Shaping a nanobody against a bacterial HNH endonuclease

An aspartate sits in a loop of this bacterial HNH endonuclease, offering its negative charge right beside a patch of valine, cysteine and methionine. That mixed surface is the target of the nanobody followed here.

The target sequence, which may be one domain of the full protein: MLNKLNAKERSYIARVKELPCSVCDAGGPSEAHHVKQHSQYTCVALCEDCHRGSFNGWHGQKRMWSVMKMDELDALNITIKRLIGN

The starting nanobody: EVQLLESGGGEVQPGGSLRLSCAASGFTFSDYFMSWYRQAPGKQREWVSVIFPDGRTVYAESVKGRFTISRDNAKNTLYLQMSSLRAEDTAVYYCARRNYDEDEPLSYSWGQGTLVTVKP

In silico complex, binder last:
């Protein structure tokens, strides 16, 4: 997947990684979590813990997401809102 | 209704310390992660630190090692212990609870803020 990214996709993902975590607001740099495997423009800025943490993370027990009552699309909405400057 | 009330701000010399408090009411405090933000004159409000219900903490790089966030769930109170204060830490400090709102995804409940001034 990563070896097939074009320059626009890489630039977009780099912008996402500069954002705060969409779940807990921890300042960047963030990781880019892809909501859908092949869709480079639907990625979510997450800190390591909210992304991959065993307890809090999306790929773990999702506790932080449950506390916020958020799913991936809620977090994507926040990522996009920040990218457009609001 | 959610209410947050900050206190503990004041003037301090560079290198000094302050402890901020935030009294929370109107929600089950122990269920929520709580955050500190700050806003310096003429700047946008910026995130400082967060504490999760399980006690995990995360800090902005600019304050890591100098600030400690903590909570007392029995007293519904959030704290920020600030040390090694610098001029750039001068700001109004806000405690915050992030809300869920599909129409305003960056929606927060804020306190009124408490001013911290670091003076030479």
């Amino acid at each position: 997947m990563l070896n097939k990214l074009n320059a626009k996709e890489r630039s977009y993902i780099a912008r996402v990684k500069e954002l705060p975590c969409s779940v807990c607001d921890a300042g960047g740099p963030s990781e880019a979590h892809h909501v859908k495997q092949h869709s480079q423009y639907t990625c979510v800025a997450l800190c390591e813990d909210c992304h991959r943490g065993s307890f809090n993370g999306w790929h773990g027990q999702k506790r932080m997401w449950s506390v916020m009552k958020m799913d991936e699309l809620d977090a994507l909405n926040i990522t996009i809102k920040r990218l457009i400057g609001n | 209704e959610v209410q947050l009330l900050e206190s503990g701000g004041g003037e301090v010399q560079p290198g000094g310390s302050l402890r901020l408090s935030c009294a929370a009411s109107g929600f089950t405090f122990s269920d929520y992660f709580m955050s500190w933000y700050r806003q310096a004159p003429g700047k946008q409000r910026e995130w400082v630190s967060v504490i999760f219900p399980d006690g995990r903490t995360v800090y902005a790089e600019s304050v890591k090692g100098r600030f400690t966030i903590s909570r007392d769930n029995a007293k519904n109170t959030l704290y920020l212990q600030m040390s090694s204060l610098r001029a750039e830490d001068t700001a109004v400090y806000y405690c915050a609870r992030r809300n869920y709102d599909e129409d305003e995804p960056l929606s927060y409940s804020w306190g009124q803020g408490t001013l911290v001034t670091v003076k030479p």

Nothing here is measured: every structure is modelled, and every effect on binding reflects how a prediction model rates the interface. Residues are numbered sequentially along each chain, without an antibody numbering scheme.

The aspartate is the target's Asp25, and at the start it meets the binder's Tyr37, Arg98 and Tyr108. Each mutant is built on the best design so far, called the template, and compared with it. Substitutions carry forward only when a mutant becomes the template.

Mutant 1. P105F, in CDR3, is predicted to diminish binding. The binder's proline rests against Ile78 and Lys81 on a target helix, whereas the phenylalanine version cannot be placed reliably. The large ring may not fit there, or the loop may depend on proline's stiffness.

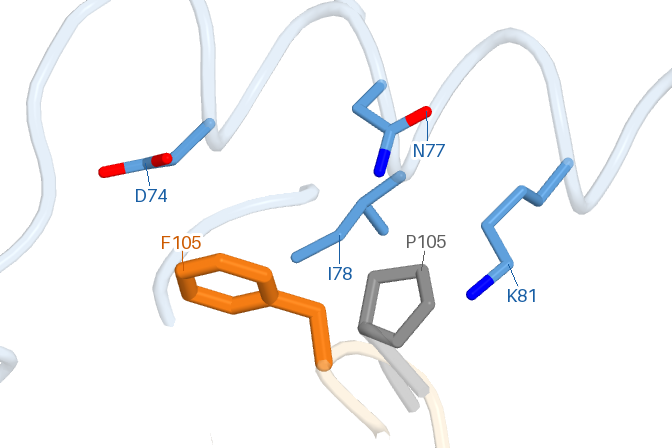
P105F, with the old side chain in gray, the new one in orange, and target residues Asp74, Asn77, Ile78 and Lys81 in blue. Here and below, any dashes link polar atoms that lie close in one sampled model; the text follows the consensus of the predictions, so the two can differ.

Mutant 2. With Y108S, also in CDR3, predicted affinity decreases. The tyrosine lies against the target's Asp25 and hydrogen bonds to it. Serine keeps a hydroxyl but is probably too short to reach, although the mutant's pose is too uncertain to confirm this.

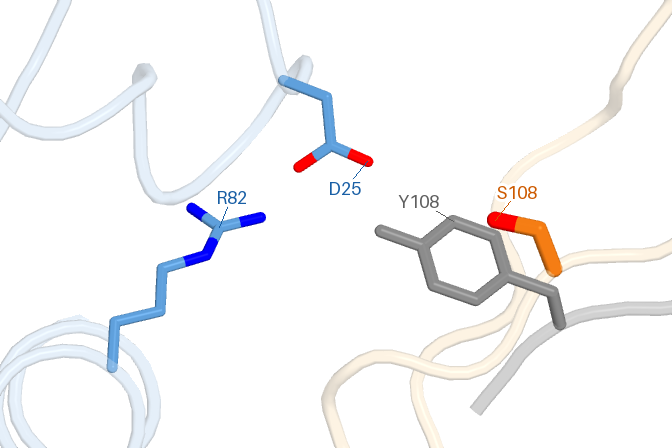
Y108S beside target residues Asp25 and Arg82.

Mutant 3. Pairing F33G in CDR1 with E104M in CDR3 is predicted to be harmful. The binder's Phe33 covers the target's Cys24, Met64 and Met68, while Glu104 only grazes the target's Lys81. No dependable complex emerges. Losing the ring seems the likelier cause, but the two substitutions cannot be separated.

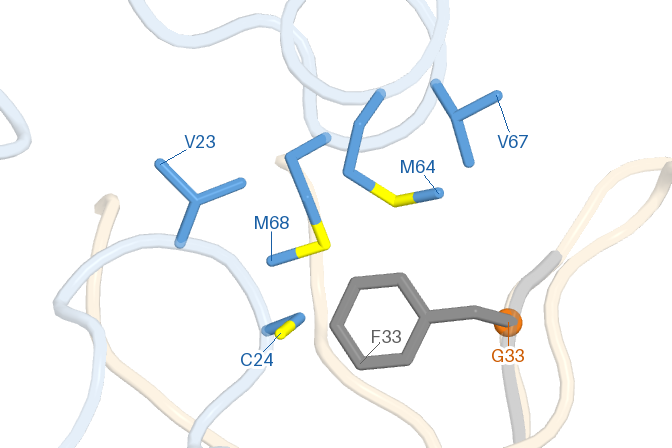
F33G overlaid on the template's pose, near target residues Cys24, Met64 and Met68.

Mutant 4. F33W lowers predicted affinity. Tryptophan is aromatic too, yet the phenylalanine's fit against the target's Cys24, Met64 and Met68 gives way to an uncertain pose. This nonpolar patch may have too little room for a double ring.

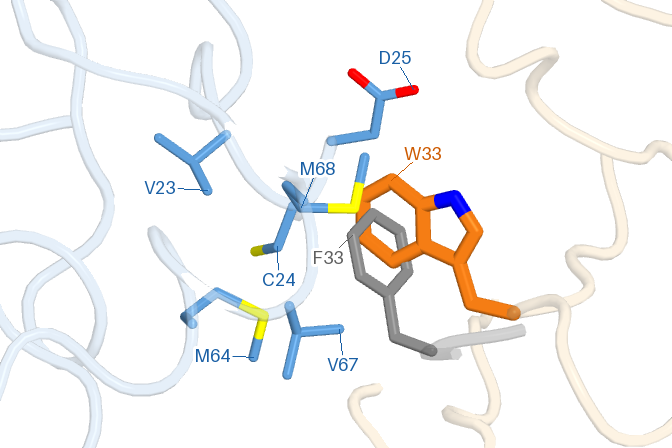
F33W among target residues Val23, Cys24, Met64 and Met68.

Mutant 5. R98H, in CDR3, is expected to diminish binding. Arginine forms a salt bridge with the target's Asp25 and hydrogen bonds to the backbone of Ser22 and Val23, despite the like charge of the target's Arg82 nearby. The mutant has no trustworthy pose, but histidine, shorter and mostly neutral, is unlikely to reproduce those bonds.

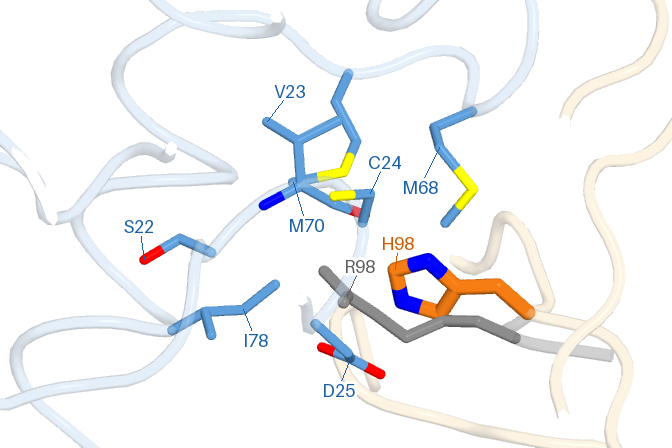
R98H superimposed on the template's pose, with target residues Ser22, Val23 and Asp25.

Mutant 6. F52H, in CDR2, is predicted to boost binding. Histidine keeps the phenylalanine's contacts with the target's Cys24 and Met64 and adds a hydrogen bond to Asp49. A polar ring plausibly suits this border between greasy and charged surface. Elsewhere, the binder's Tyr100 gains contact with the target's Ile78. This mutant becomes the template.

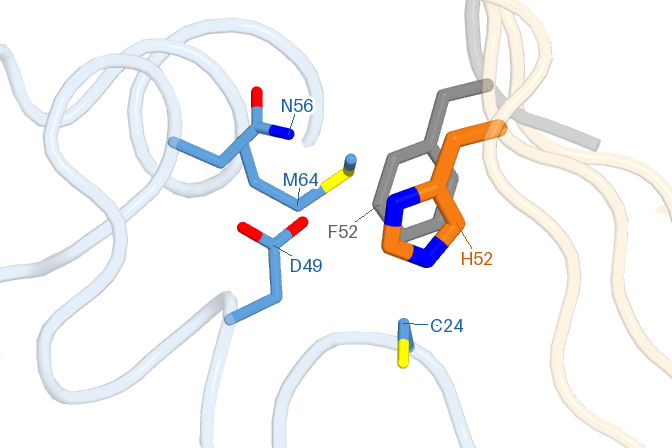
F52H with target residues Cys24, Asp49, Asn56 and Met64.

Mutant 7. Predicted affinity increases with D54E, also in CDR2. Aspartate hardly reaches the target's Phe55 and Asn56. Glutamate leans on Phe55, hydrogen bonds to Asn56 and forms a salt bridge with the target's Arg63, so an extra methylene apparently brings the same charge within range. Although the binder's Tyr108 packs less against the target's Asp25, D54E joins F52H in the template.

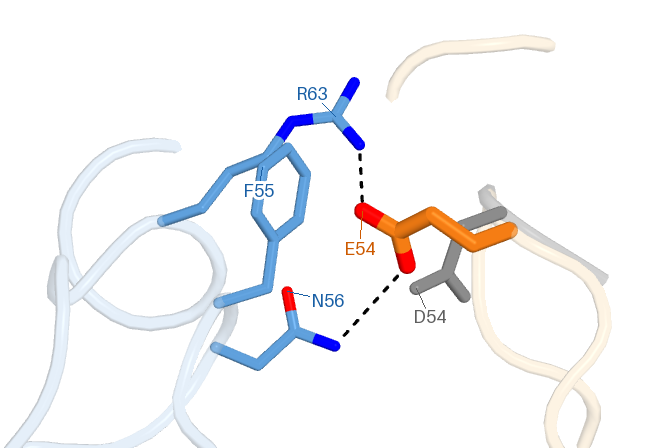
D54E facing target residues Phe55, Asn56 and Arg63.

Mutant 8. F33E is predicted to be very harmful. In this template, the ring nestles among the target's Val23, Cys24, Met64 and Met68. With glutamate, the model finds no convincing arrangement, probably because burying a charge against nonpolar side chains is costly.

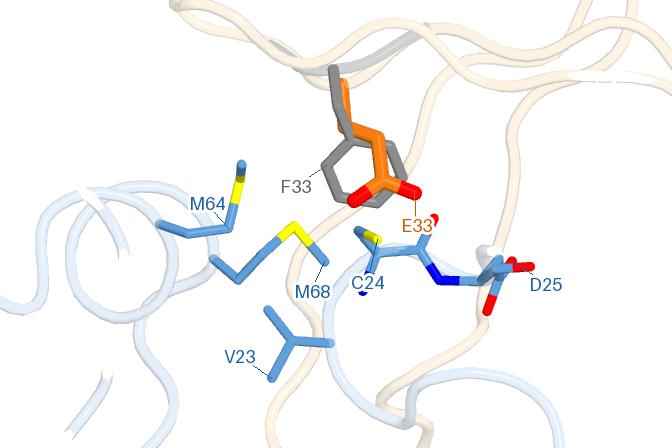
F33E placed on the template's pose, with target residues Val23, Cys24, Met64 and Met68.

Mutant 9. For Y100F, in CDR3, predicted affinity decreases. The ring still touches the target's Met70 and Asp74, but loses the hydrogen bond to Asp74 and the contact with Ile78. In CDR1, Tyr32 slips off the target's Val67 and Phe33 off Met64, while the binder's Tyr108 regains its packing against Asp25. Any of these losses could contribute.

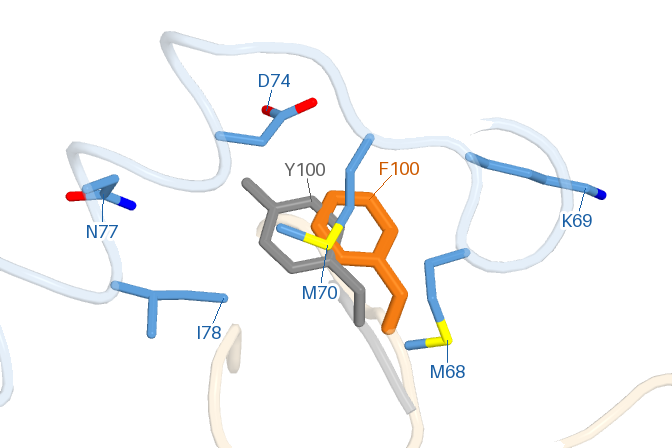
Y100F near target residues Met70, Asp74 and Ile78.

Mutant 10. Together, R56H in CDR2 and R98L in CDR3 are predicted to diminish binding sharply. In the template, Arg56 lies against the target's Asp49, and Arg98 grips Asp25 and the neighbouring backbone. The mutant's placement is unreliable. Removing positive charges near acidic residues is a plausible cause, though neither substitution can be blamed alone.

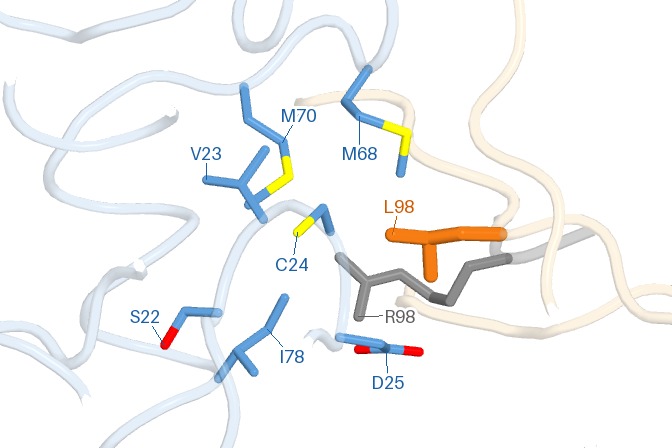
R98L overlaid on the template's pose, beside target residues Ser22, Val23 and Asp25.

Mutant 11. F33T brings a large decrease in predicted affinity. Threonine only brushes the target's Cys24 and Met64 and misses Val23 and Met68. The binder's Tyr32 also leaves the target's Val67, and His52 loses its hydrogen bond to Asp49. Filling this patch may therefore help seat the neighbouring residues too.

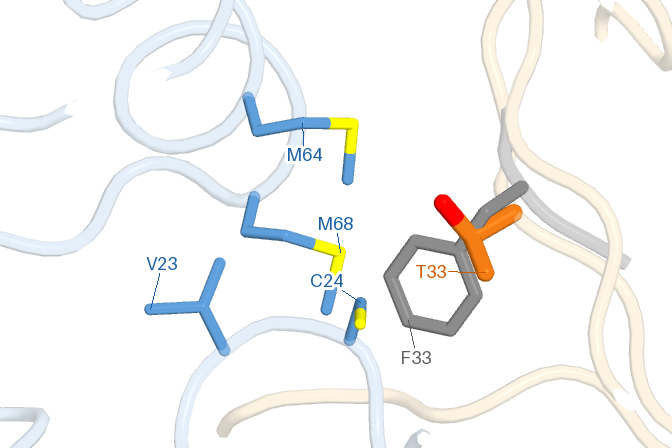
F33T with target residues Val23, Cys24, Met64 and Met68.

Mutant 12. N99F, in CDR3, is predicted to be harmless, with no clear benefit. Both side chains merely skim the target's Met68, so the added ring seems to find little to hold. The binder's Arg98 picks up contact with the target's Val23, but the template stays as it is.

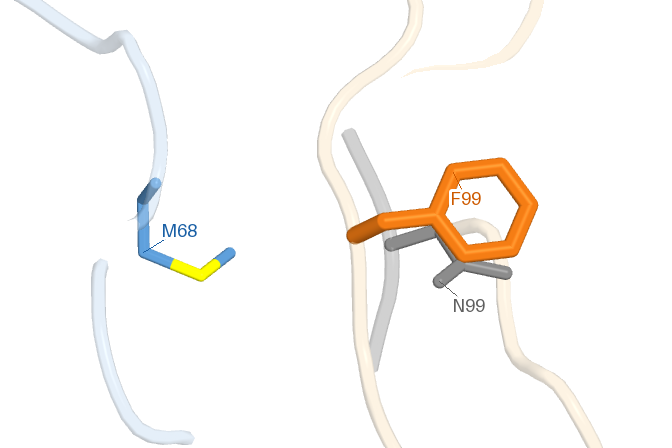
N99F next to target residue Met68.

Mutant 13. Y100I leaves predicted affinity about the same. Isoleucine trades the target's Met70, Asp74 and Ile78 for Met68 and Lys69. The target's Asp25 gains packing from the binder's Phe33 and Tyr108 but loses its hydrogen bond from Tyr37. Phe33 also leaves Met64, and the binder's Glu54 nears the like-charged target Asp49. The hydrogen bond to Asp74 thus appears dispensable, and the contacts do not clearly explain why isoleucine fares better than phenylalanine. The template keeps Tyr100.

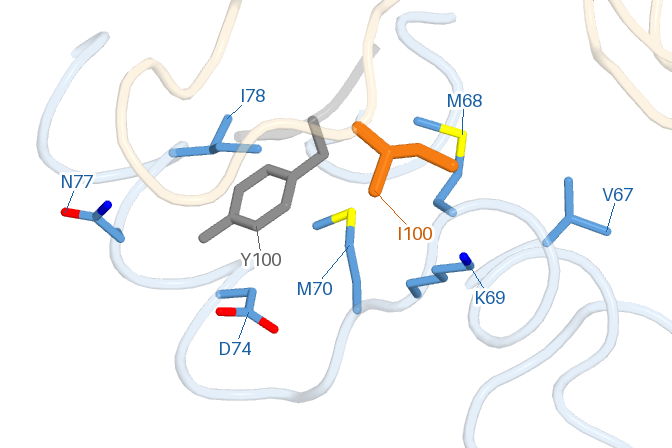
Y100I among target residues Met68, Lys69, Met70, Asp74 and Ile78.

Mutant 14. With R98F, predicted affinity decreases steeply. A phenyl ring can supply neither arginine's salt bridge to the target's Asp25 nor its hydrogen bonds to the Ser22 and Val23 backbone, and no credible pose results. Taken with R98H, this suggests that the position needs reach, charge and hydrogen bond donors.

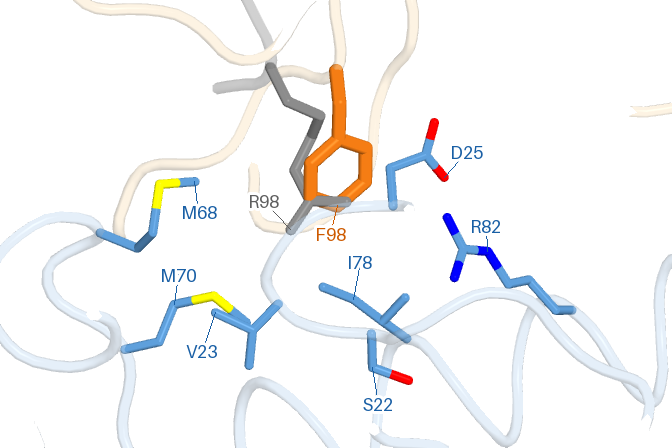
R98F near target residues Ser22, Val23, Asp25 and Arg82.

Mutant 15. Combining Y32F in CDR1 with V58Y in CDR2 is predicted to boost binding greatly. Position 32 touches the target's Val67 either way. Tyr58 keeps valine's contact with the target's Ala26, extends to Cys47 and Asp49, and hydrogen bonds to the Asp49 backbone. That points to V58Y, although it is not tested alone. The binder's Pro105 loses touch with the target's Lys81. Both substitutions enter the template.

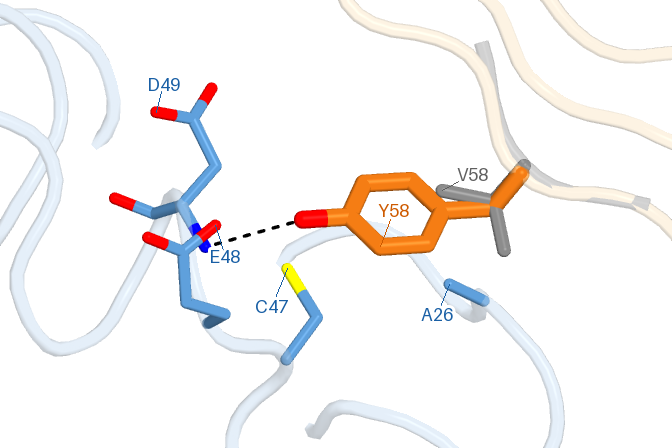
V58Y with target residues Ala26, Cys47, Glu48 and Asp49.

Mutant 16. Y58Q is predicted to be strongly harmful. Of the tyrosine's target contacts, glutamine retains only Ala26. The binder's His52 also lets go of Asp49, Glu54 nears that same acid, and Phe32 leaves the target's Val67. Renewed packing by the binder's Pro105 and Tyr108 does not compensate. A flexible amide seems a poor replacement for a rigid ring that both packs and positions a hydroxyl.

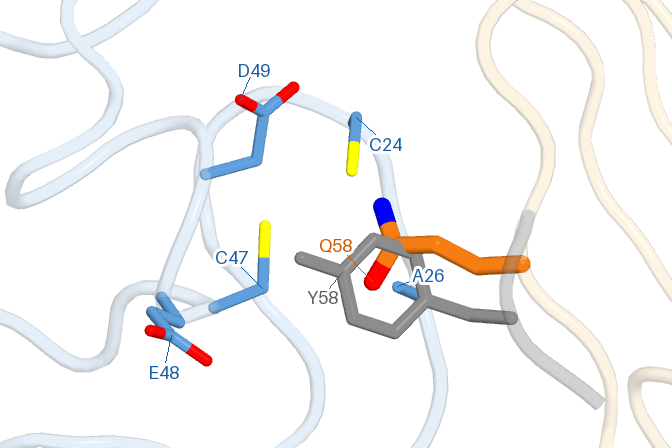
Y58Q beside target residues Ala26, Cys47 and Asp49.

The best design overall is mutant 15, which carries Y32F, F52H, D54E and V58Y. Its interface is modelled with confidence, and its predicted binding is far better than the starting nanobody's.

Its sequence: EVQLLESGGGEVQPGGSLRLSCAASGFTFSDFFMSWYRQAPGKQREWVSVIHPEGRTYYAESVKGRFTISRDNAKNTLYLQMSSLRAEDTAVYYCARRNYDEDEPLSYSWGQGTLVTVKP

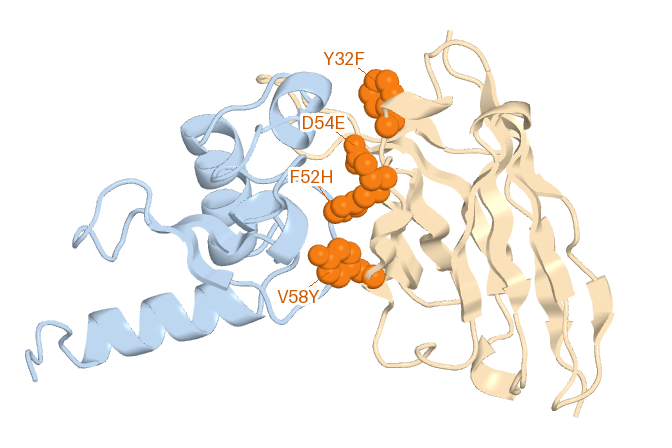
The final complex, with the target in pale blue, the binder in pale orange and the side chains changed from the start as orange spheres.

So what does this target want from a binder? The predictions favor arginine at position 98 and tyrosine at 108 to engage the target's Asp25, along with phenylalanine at 33 to cover Val23, Cys24, Met64 and Met68. In CDR2, they favor polar rings around the target's Asp49, with histidine at 52 for its side chain and tyrosine at 58 for its backbone, plus glutamate at 54 to reach the target's Asn56 and Arg63.

On the binder, position 99 tolerates phenylalanine, and position 100 accepts tyrosine or isoleucine but fares worse with phenylalanine. The predictions argue against shrinking, enlarging or charging Phe33, replacing Arg98 with a neutral side chain, putting a bulky ring in place of Pro105, and trading Tyr58 or Tyr108 for a smaller polar residue.